# Reshaping a minibinder for a DUF5655 domain-containing protein

Target, a DUF5655 domain-containing protein: MANNKLIEDGTRSVEDFLVGKSAHTLMLLEYFVAEFKKLGTDVILHPAKTMIGVSNSHKRIAWITQFGKSFIHVVFPLKKLYPDNTCFIKMAQVPGDDNQFNHHFRMNLKEDLNDEVLAFMQLAYREEVQ

Starting binder: SLSYPDLVFEMFKEYLRENLGIDVVGFDDDADDDDDDDRTVETAGGTITLWEFFDLYIAFEKKYVD

The two are predicted to dock like this:
Amino acid sequence: MANNKLIEDGTRSVEDFLVGKSAHTLMLLEYFVAEFKKLGTDVILHPAKTMIGVSNSHKRIAWITQFGKSFIHVVFPLKKLYPDNTCFIKMAQVPGDDNQFNHHFRMNLKEDLNDEVLAFMQLAYREEVQ
Amino acid sequence: SLSYPDLVFEMFKEYLRENLGIDVVGFDDDADDDDDDDRTVETAGGTITLWEFFDLYIAFEKKYVD
């Protein structure tokens, strides 16, 4: 339990991010997280100030960056650019990091989490800094 | 009194200024426009897109918060 630096009640929980959000957005989040957790029991969520990190026991494997009225927005920080895809709406090399390429996935419907996206989730989960 | 997430966010803004020359002049996490795809973040040199802001935070977090 962290007692460092007198942390006030400004700490966000996952539920805090979902206040006022639709049942649809809740369903999208729950479905996305459930699919990620099937890859390993070490998958956990880390609420930050503006977004929720997804981690395995080794690193952040994804970020849920927006909780819209009818969508969630997800970023996969991968070591390579995967331009040959149909599921990412933006891909960018991170400024100041030659080996980090962020792949942006917008989930509007449960079905957007298709086999292609599942493959990238698996890639993110298993990717090492080898 | 700053919470830990707030403290990390202040570190992030300092990182942007010191390492990338990006000086964020306003970011209000209380804004109600969560569905605005063209939302931007104001800097001293202009604006950056919200998605660029996410990319920068994720890079910062990898380097300094692990």

All structures and binding changes here are computed by a model, not measured.

## F9N + W51Y

Problem: Binder Phe9 rests on target Lys49, and binder Trp51 on target His73, Ile89, Lys90 and His104. What happens when both shrink?

Solution: The predicted loss is large, and the model cannot place the binder reliably. One or both original rings probably supply important packing. The starting binder remains the working design.

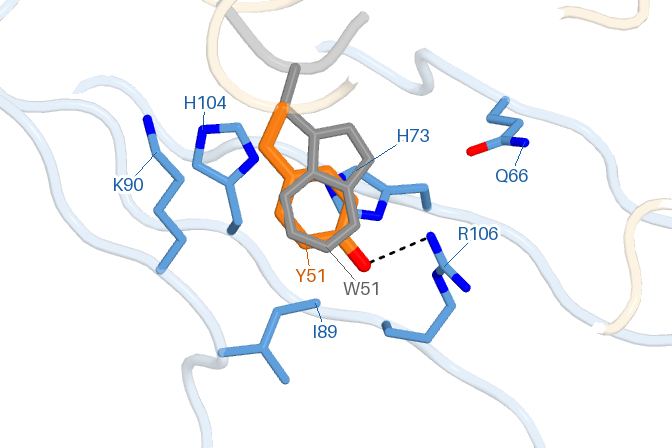
W51Y near target His73, Ile89, Lys90 and His104, with the old side chain gray, the new one orange and target residues blue. Dashes in these pictures mark polar contacts in a single prediction; a bond that most other predictions lack is treated as absent in the text.

## S3N + E61Y

Problem: Binder Ser3 grazes target Glu8, while binder Glu61 pairs with target Arg60 and leans on Trp63. How do these swaps fare?

Solution: Computed binding is about level, and neither is kept. Tyr61 still meets target Trp63, and binder Asp66 takes over the salt bridge, which may compensate.

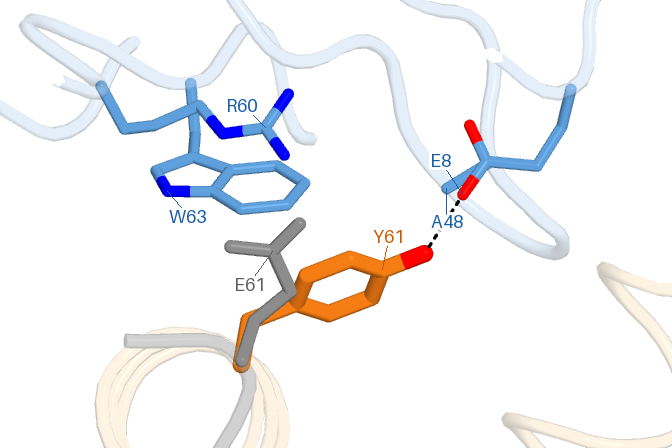
E61Y beside target Arg60 and Trp63.

## D55P + Y57G

Problem: In the binder's third helix, Asp55 forms a salt bridge with target Lys90 and hydrogen bonds with Asn102 and His104. Binder Tyr57 lies against target Met51 and Trp63. What do proline and glycine do here?

Solution: The design ranks far lower and is dropped. No dependable complex emerges, plausibly because both swaps remove contacting side chains and tend to destabilize helices.

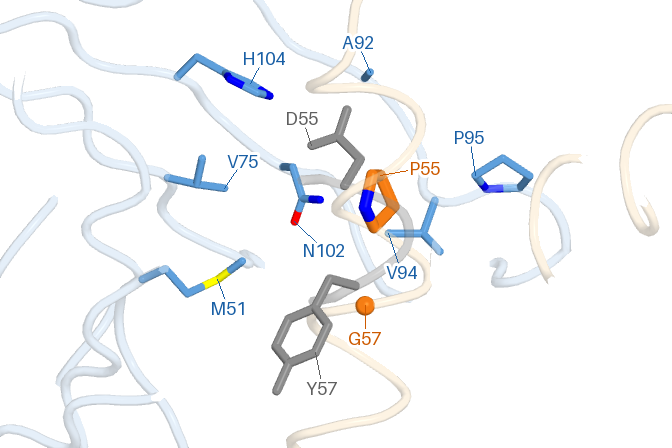
D55P + Y57G near target Met51, Asn102 and His104.

## D6E + D32L + D33E

Problem: Binder Asp6 pairs with target Lys49, while Asp32 and Asp33 in the binder's second helix have no lasting target partners. What follows from changing all three?

Solution: A predicted gain makes this the working design. Glu6 only grazes target Lys49, but Leu32 meets target Thr50 and bonds through its backbone to Gln66. Binder Glu33 forms a salt bridge with target Lys21 and a backbone hydrogen bond with Lys69. Added nonpolar packing and a longer acid probably let this helix join the interface.

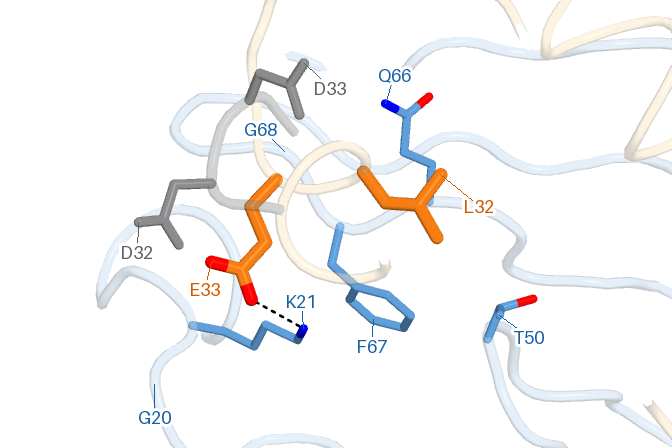
D32L + D33E near target Lys21, Thr50 and Gln66, with the old binder overlaid on the new pose.

## L2M + E61H

Problem: Binder Leu2 brushes target Glu8, and binder Glu61 contacts target Arg60 and Trp63. How do methionine and histidine compare?

Solution: Computed binding goes up, and both swaps join the working design. Met2 has no steady contact, His61 lies against target Trp63, and binder Asp66 pairs with target Arg60. Tyrosine at 61 gives similar contacts without a gain, so contacts alone do not explain this result.

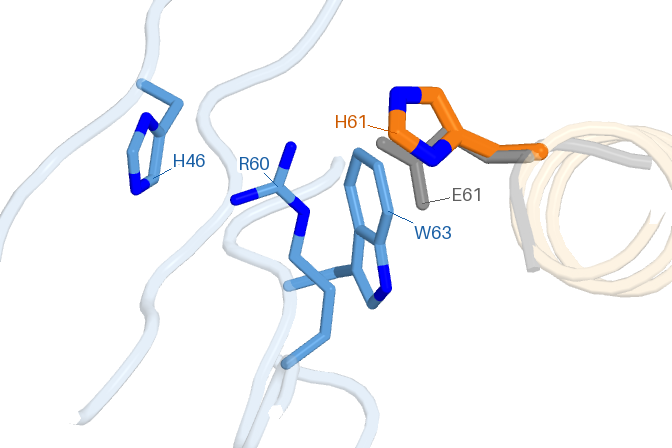
E61H beside target His46, Arg60 and Trp63.

## A31L + Y57E

Problem: Binder Ala31 has no stable target contact, while binder Tyr57 covers target Met51 and Trp63. What comes of enlarging one and making the other acidic?

Solution: This ranks higher and becomes the working design. Leu31 finds no partner, but Glu57 keeps contact with target Met51 and hydrogen-bonds to Thr50. Binder Arg39 also bonds to target Gln66. Glutamate may suit the threonine hydroxyl, though neither swap is tested alone.

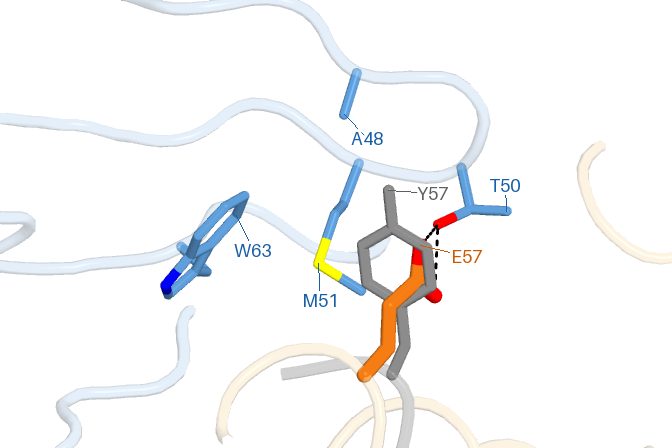
Y57E among target Thr50, Met51 and Trp63.

## D34S + F54L

Problem: Binder Asp34 bonds through its backbone to target Gln66, and binder Phe54 sits on target Thr50, Met51 and Thr65. Does trimming them matter?

Solution: The pair is predicted to be harmless, but is not adopted. Ser34 keeps the backbone bond, and Leu54 touches only target Thr50, suggesting that the ring is dispensable.

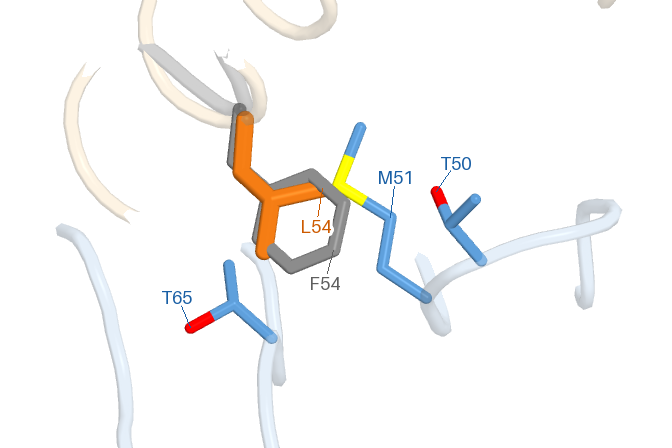
F54L facing target Thr50, Met51 and Thr65.

## E33D + E57Y + K62A

Problem: Binder Glu33 now pairs with target Arg12 and Lys21, binder Glu57 bonds to target Thr50, and binder Lys62 pairs with target Asp97. Where does this design rank?

Solution: It ranks lower and is set aside. Asp33 reaches only target Arg12, Tyr57 returns to target Met51 and Trp63 without the hydrogen bond, and Ala62 cannot form a salt bridge. Any of these lost polar links could contribute.

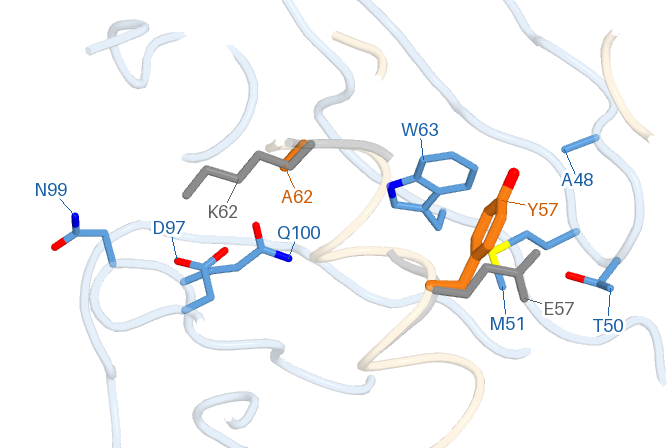
E57Y + K62A near target Thr50, Met51, Trp63 and Asp97.

## P5Y + L32D

Problem: Pro5 in the binder's first helix touches target Ala48, and binder Leu32 touches target Thr50. What do an aromatic ring and an acid bring?

Solution: The design is less likely to bind, by the model, and is not kept. Tyr5 spreads over target Arg12, Ala48 and Lys49, but Asp32 disengages. The binder shifts, and its Glu33 loses target Lys21. These losses may outweigh the added packing.

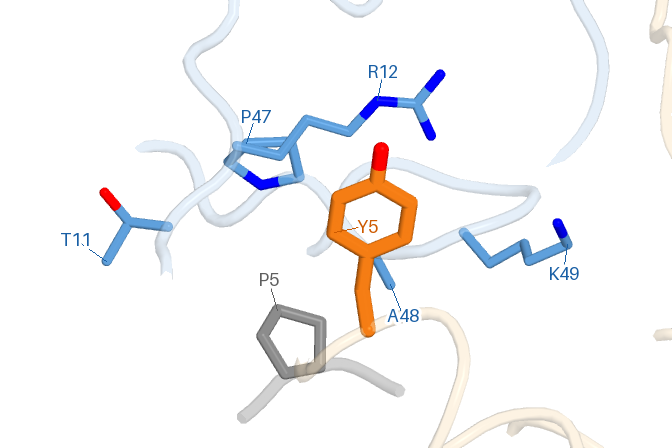
P5Y beside target Arg12, Ala48 and Lys49.

## E6Q + F54N

Problem: Binder Glu6 skims target Thr11, while binder Phe54 covers target Thr50, Met51 and Thr65. What if both become amides?

Solution: The ranking hardly moves, so the working design stands. Gln6 hydrogen-bonds to target Lys49, and Asn54 still reaches target Met51 and Thr65. This partly polar patch seems to accept a polar side chain.

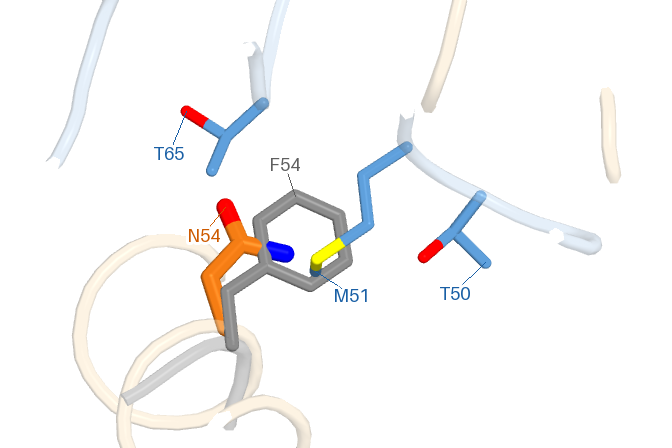
F54N against target Thr50, Met51 and Thr65.

## R39G + F54L + L56V

Problem: Binder Arg39 bonds to target Gln66, binder Phe54 occupies the patch around target Met51, and binder Leu56 meets target Pro95. What happens when all three shrink?

Solution: Computed binding goes down, and the swaps are discarded. Gly39 loses the bond, Leu54 retains only target Met51, and Val56 scarcely reaches target Pro95. Since F54L is tolerated alongside D34S, a looser loop or the combined loss of packing may be responsible.

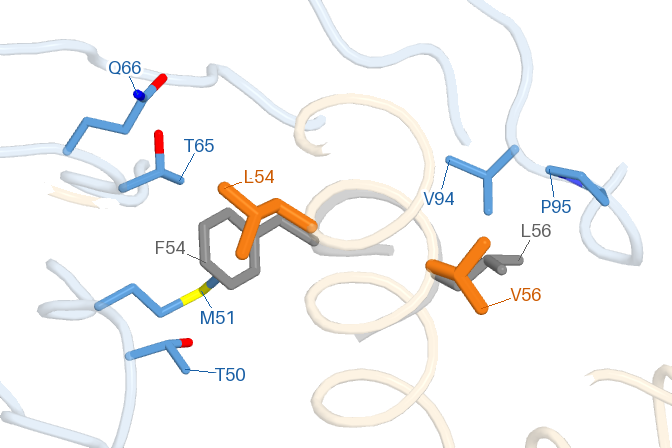
F54L + L56V near target Met51, Thr65 and Pro95.

## F9W + D55L

Problem: Binder Phe9 lies on target Lys49 and Thr50, while binder Asp55 links target Lys90, Asn102 and His104. How do bulkier hydrophobic residues fare?

Solution: A large predicted loss rules them out. Trp9 keeps the same partners, whereas Leu55 trades its polar links for packing against target Val94 and Pro95. The missing carboxylate network is the likelier cause.

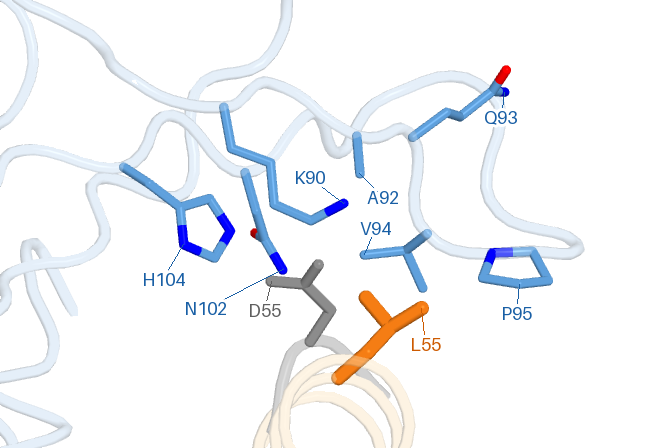
D55L among target Lys90, Val94, Pro95, Asn102 and His104.

## L32D + I58P

Problem: Binder Leu32 meets target Thr50, and Ile58 in the binder's third helix nestles among target Met51, Trp63, Val75 and Pro77. What do these swaps change?

Solution: Computed binding falls steeply, and neither is kept. Asp32 disengages, and Pro58 reaches only target Trp63. The drop exceeds that of P5Y + L32D, suggesting that proline underfills the hydrophobic patch or distorts the helix.

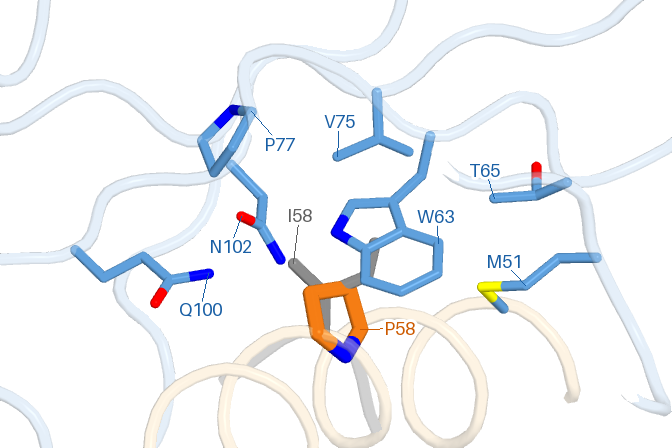
I58P facing target Met51, Trp63, Val75 and Pro77.

## E33H + D35L

Problem: Binder Glu33 pairs with target Arg12 and Lys21. Asp35, in a binder loop, lies along target Gly68, Lys69 and Phe71, bonding to the Lys69 backbone. What if both acids go?

Solution: The pair is predicted to be harmful and is left behind. His33 merely brushes target Val19 and Lys21, and Leu35 grazes target Gln66. This basic region probably prefers acids that can accept its hydrogen bonds.

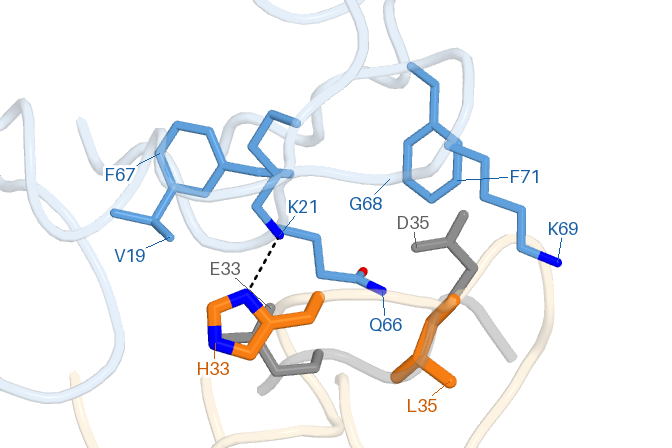
E33H + D35L near target Lys21, Gln66, Lys69 and Phe71.

## E52K + A59F

Problem: Binder Glu52 lightly touches target Lys90, and binder Ala59 sits against target Val94. What follows a charge reversal and an added ring?

Solution: By the model, this design is far less likely to bind, and it is dropped. With no reliable pose, the cause is uncertain: Phe59 may crowd target Val94, or Lys52 may repel target Lys90.

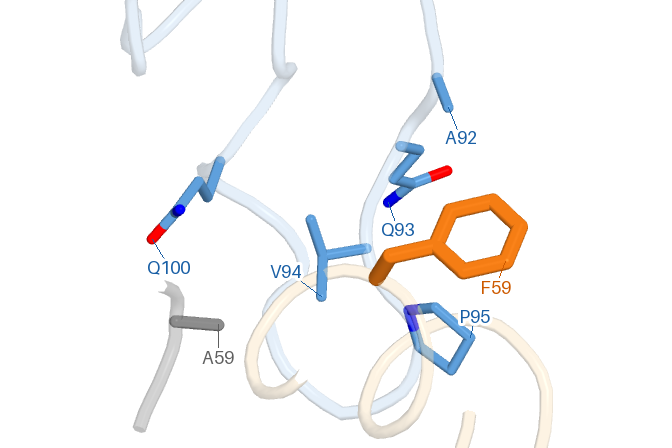
A59F near target Val94 and Pro95, with the variant overlaid on the working design's pose.

## L32F + D55G

Problem: Binder Leu32 rests on target Thr50, and binder Asp55 engages target Lys90, Asn102 and His104. What if the first grows and the second loses its side chain?

Solution: The design ranks far lower than the working design, which stays. Phe32 still meets target Thr50, but Gly55 makes only glancing contacts. Losing the polar network, perhaps with some helix stability, is the probable cost.

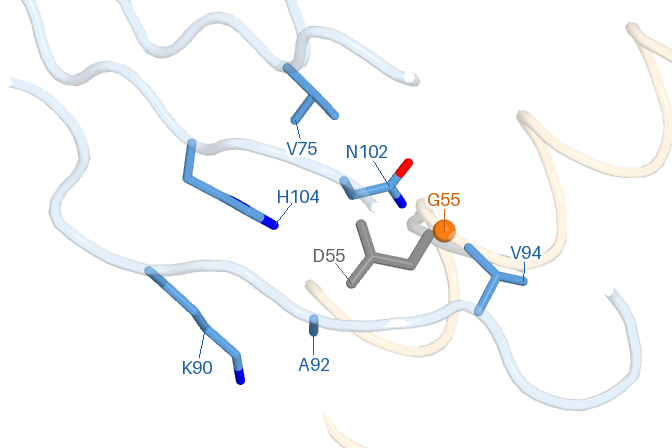
D55G beside target Lys90, Asn102 and His104.

## R39T + G45D

Problem: In the binder's loops, Arg39 hydrogen-bonds to target Gln66, while Gly45 has no regular target partner. How does the model respond to these swaps?

Solution: Predicted binding is essentially unchanged, and neither is adopted. Both new residues lack steady target contacts. The lost bond seems expendable, perhaps because the backbone of binder Leu32 now bonds to target Gln66.

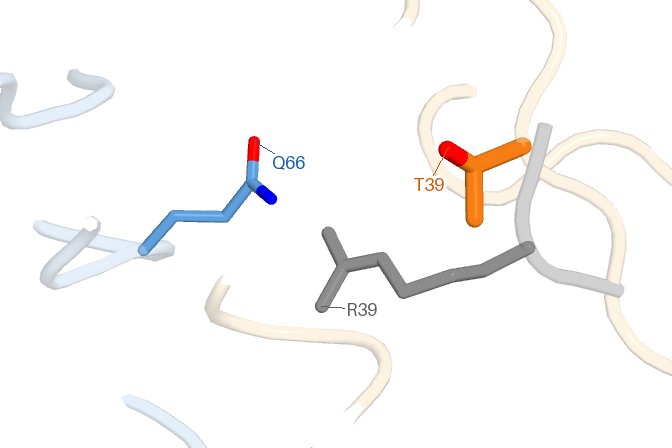
R39T near target Gln66.

## R39T + F54W

Problem: Binder Arg39 bonds to target Gln66, and binder Phe54 contacts target Thr50, Met51 and Thr65. What does the same loop swap do alongside a larger ring?

Solution: The design ranks about the same and is not carried forward. Thr39 again loses the bond, while Trp54 spans target Met51, Thr65, Gln66 and His73. Contacts lost by binder Ile58 and Lys63 may offset that wider reach.

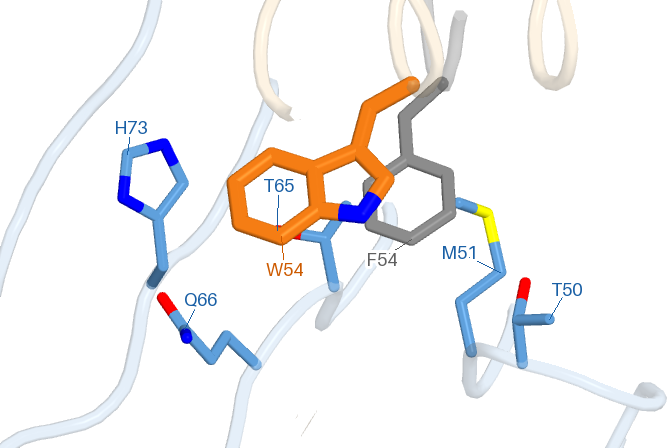
F54W among target Met51, Thr65, Gln66 and His73.

## F9N + D55A

Problem: Binder Phe9 covers target Lys49 and Thr50, and binder Asp55 bonds to target Lys90, Asn102 and His104. How do asparagine and alanine compare?

Solution: Computed binding drops sharply, so the working design stays. The binder shifts, Asn9 keeps only target Lys49, and Ala55 hardly reaches target Asn102. Alanine suits helices, which points to lost contacts as the cause, though either swap could contribute.

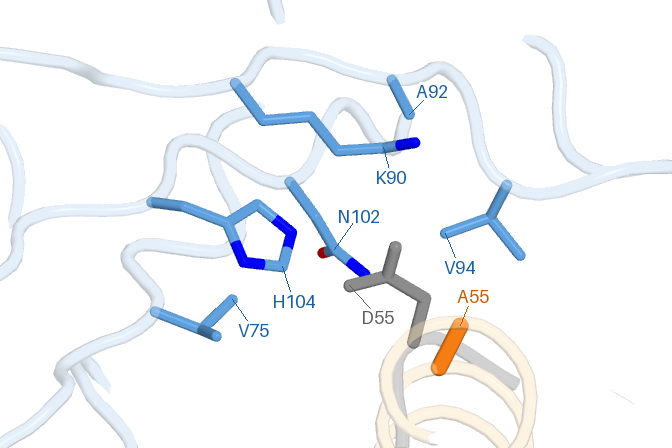
D55A facing target Lys90, Asn102 and His104.

## The resulting binder

The best design overall carries L2M + D6E + A31L + D32L + D33E + Y57E + E61H. It ranks far higher than the start, and the model is confident in its interface.

Final binder: SMSYPELVFEMFKEYLRENLGIDVVGFDDDLLEDDDDDRTVETAGGTITLWEFFDLEIAFHKKYVD

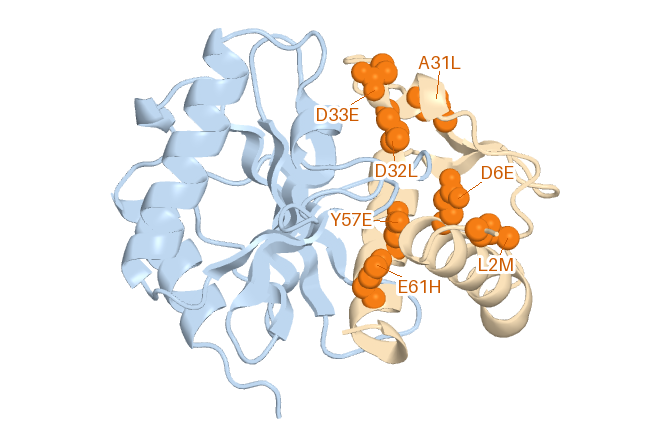
The final complex, with the target pale blue, the binder pale orange and side chains that differ from the start as orange spheres.

## What this target wants

The predictions favor a third helix that combines polar links with close packing. The strongest case is for binder Asp55, facing target Lys90, Asn102 and His104: every design replacing it ranks far lower, although each includes another swap. Around it, the binder appears to need a broad ring at Trp51, a branched hydrophobic side chain at Ile58 and a small one at Ala59. The favored helix also sets Glu57, His61 and Lys62 against target Thr50, Trp63 and Asp97, respectively.

Elsewhere, the model favors nonpolar binder Leu32 on target Thr50, the long acid of binder Glu33 by target Arg12 and Lys21, and binder Asp35 along the target's Lys69 loop. Binder position 54 is permissive, with leucine, asparagine and tryptophan each appearing in a design of unchanged rank.

The predictions argue against proline or glycine in the third helix, stripping the acids from binder positions 33 and 35, and combining a positive charge at 52 with bulk at 59. Above all, they favor keeping the polar network of binder Asp55 over trading it for hydrophobic contact.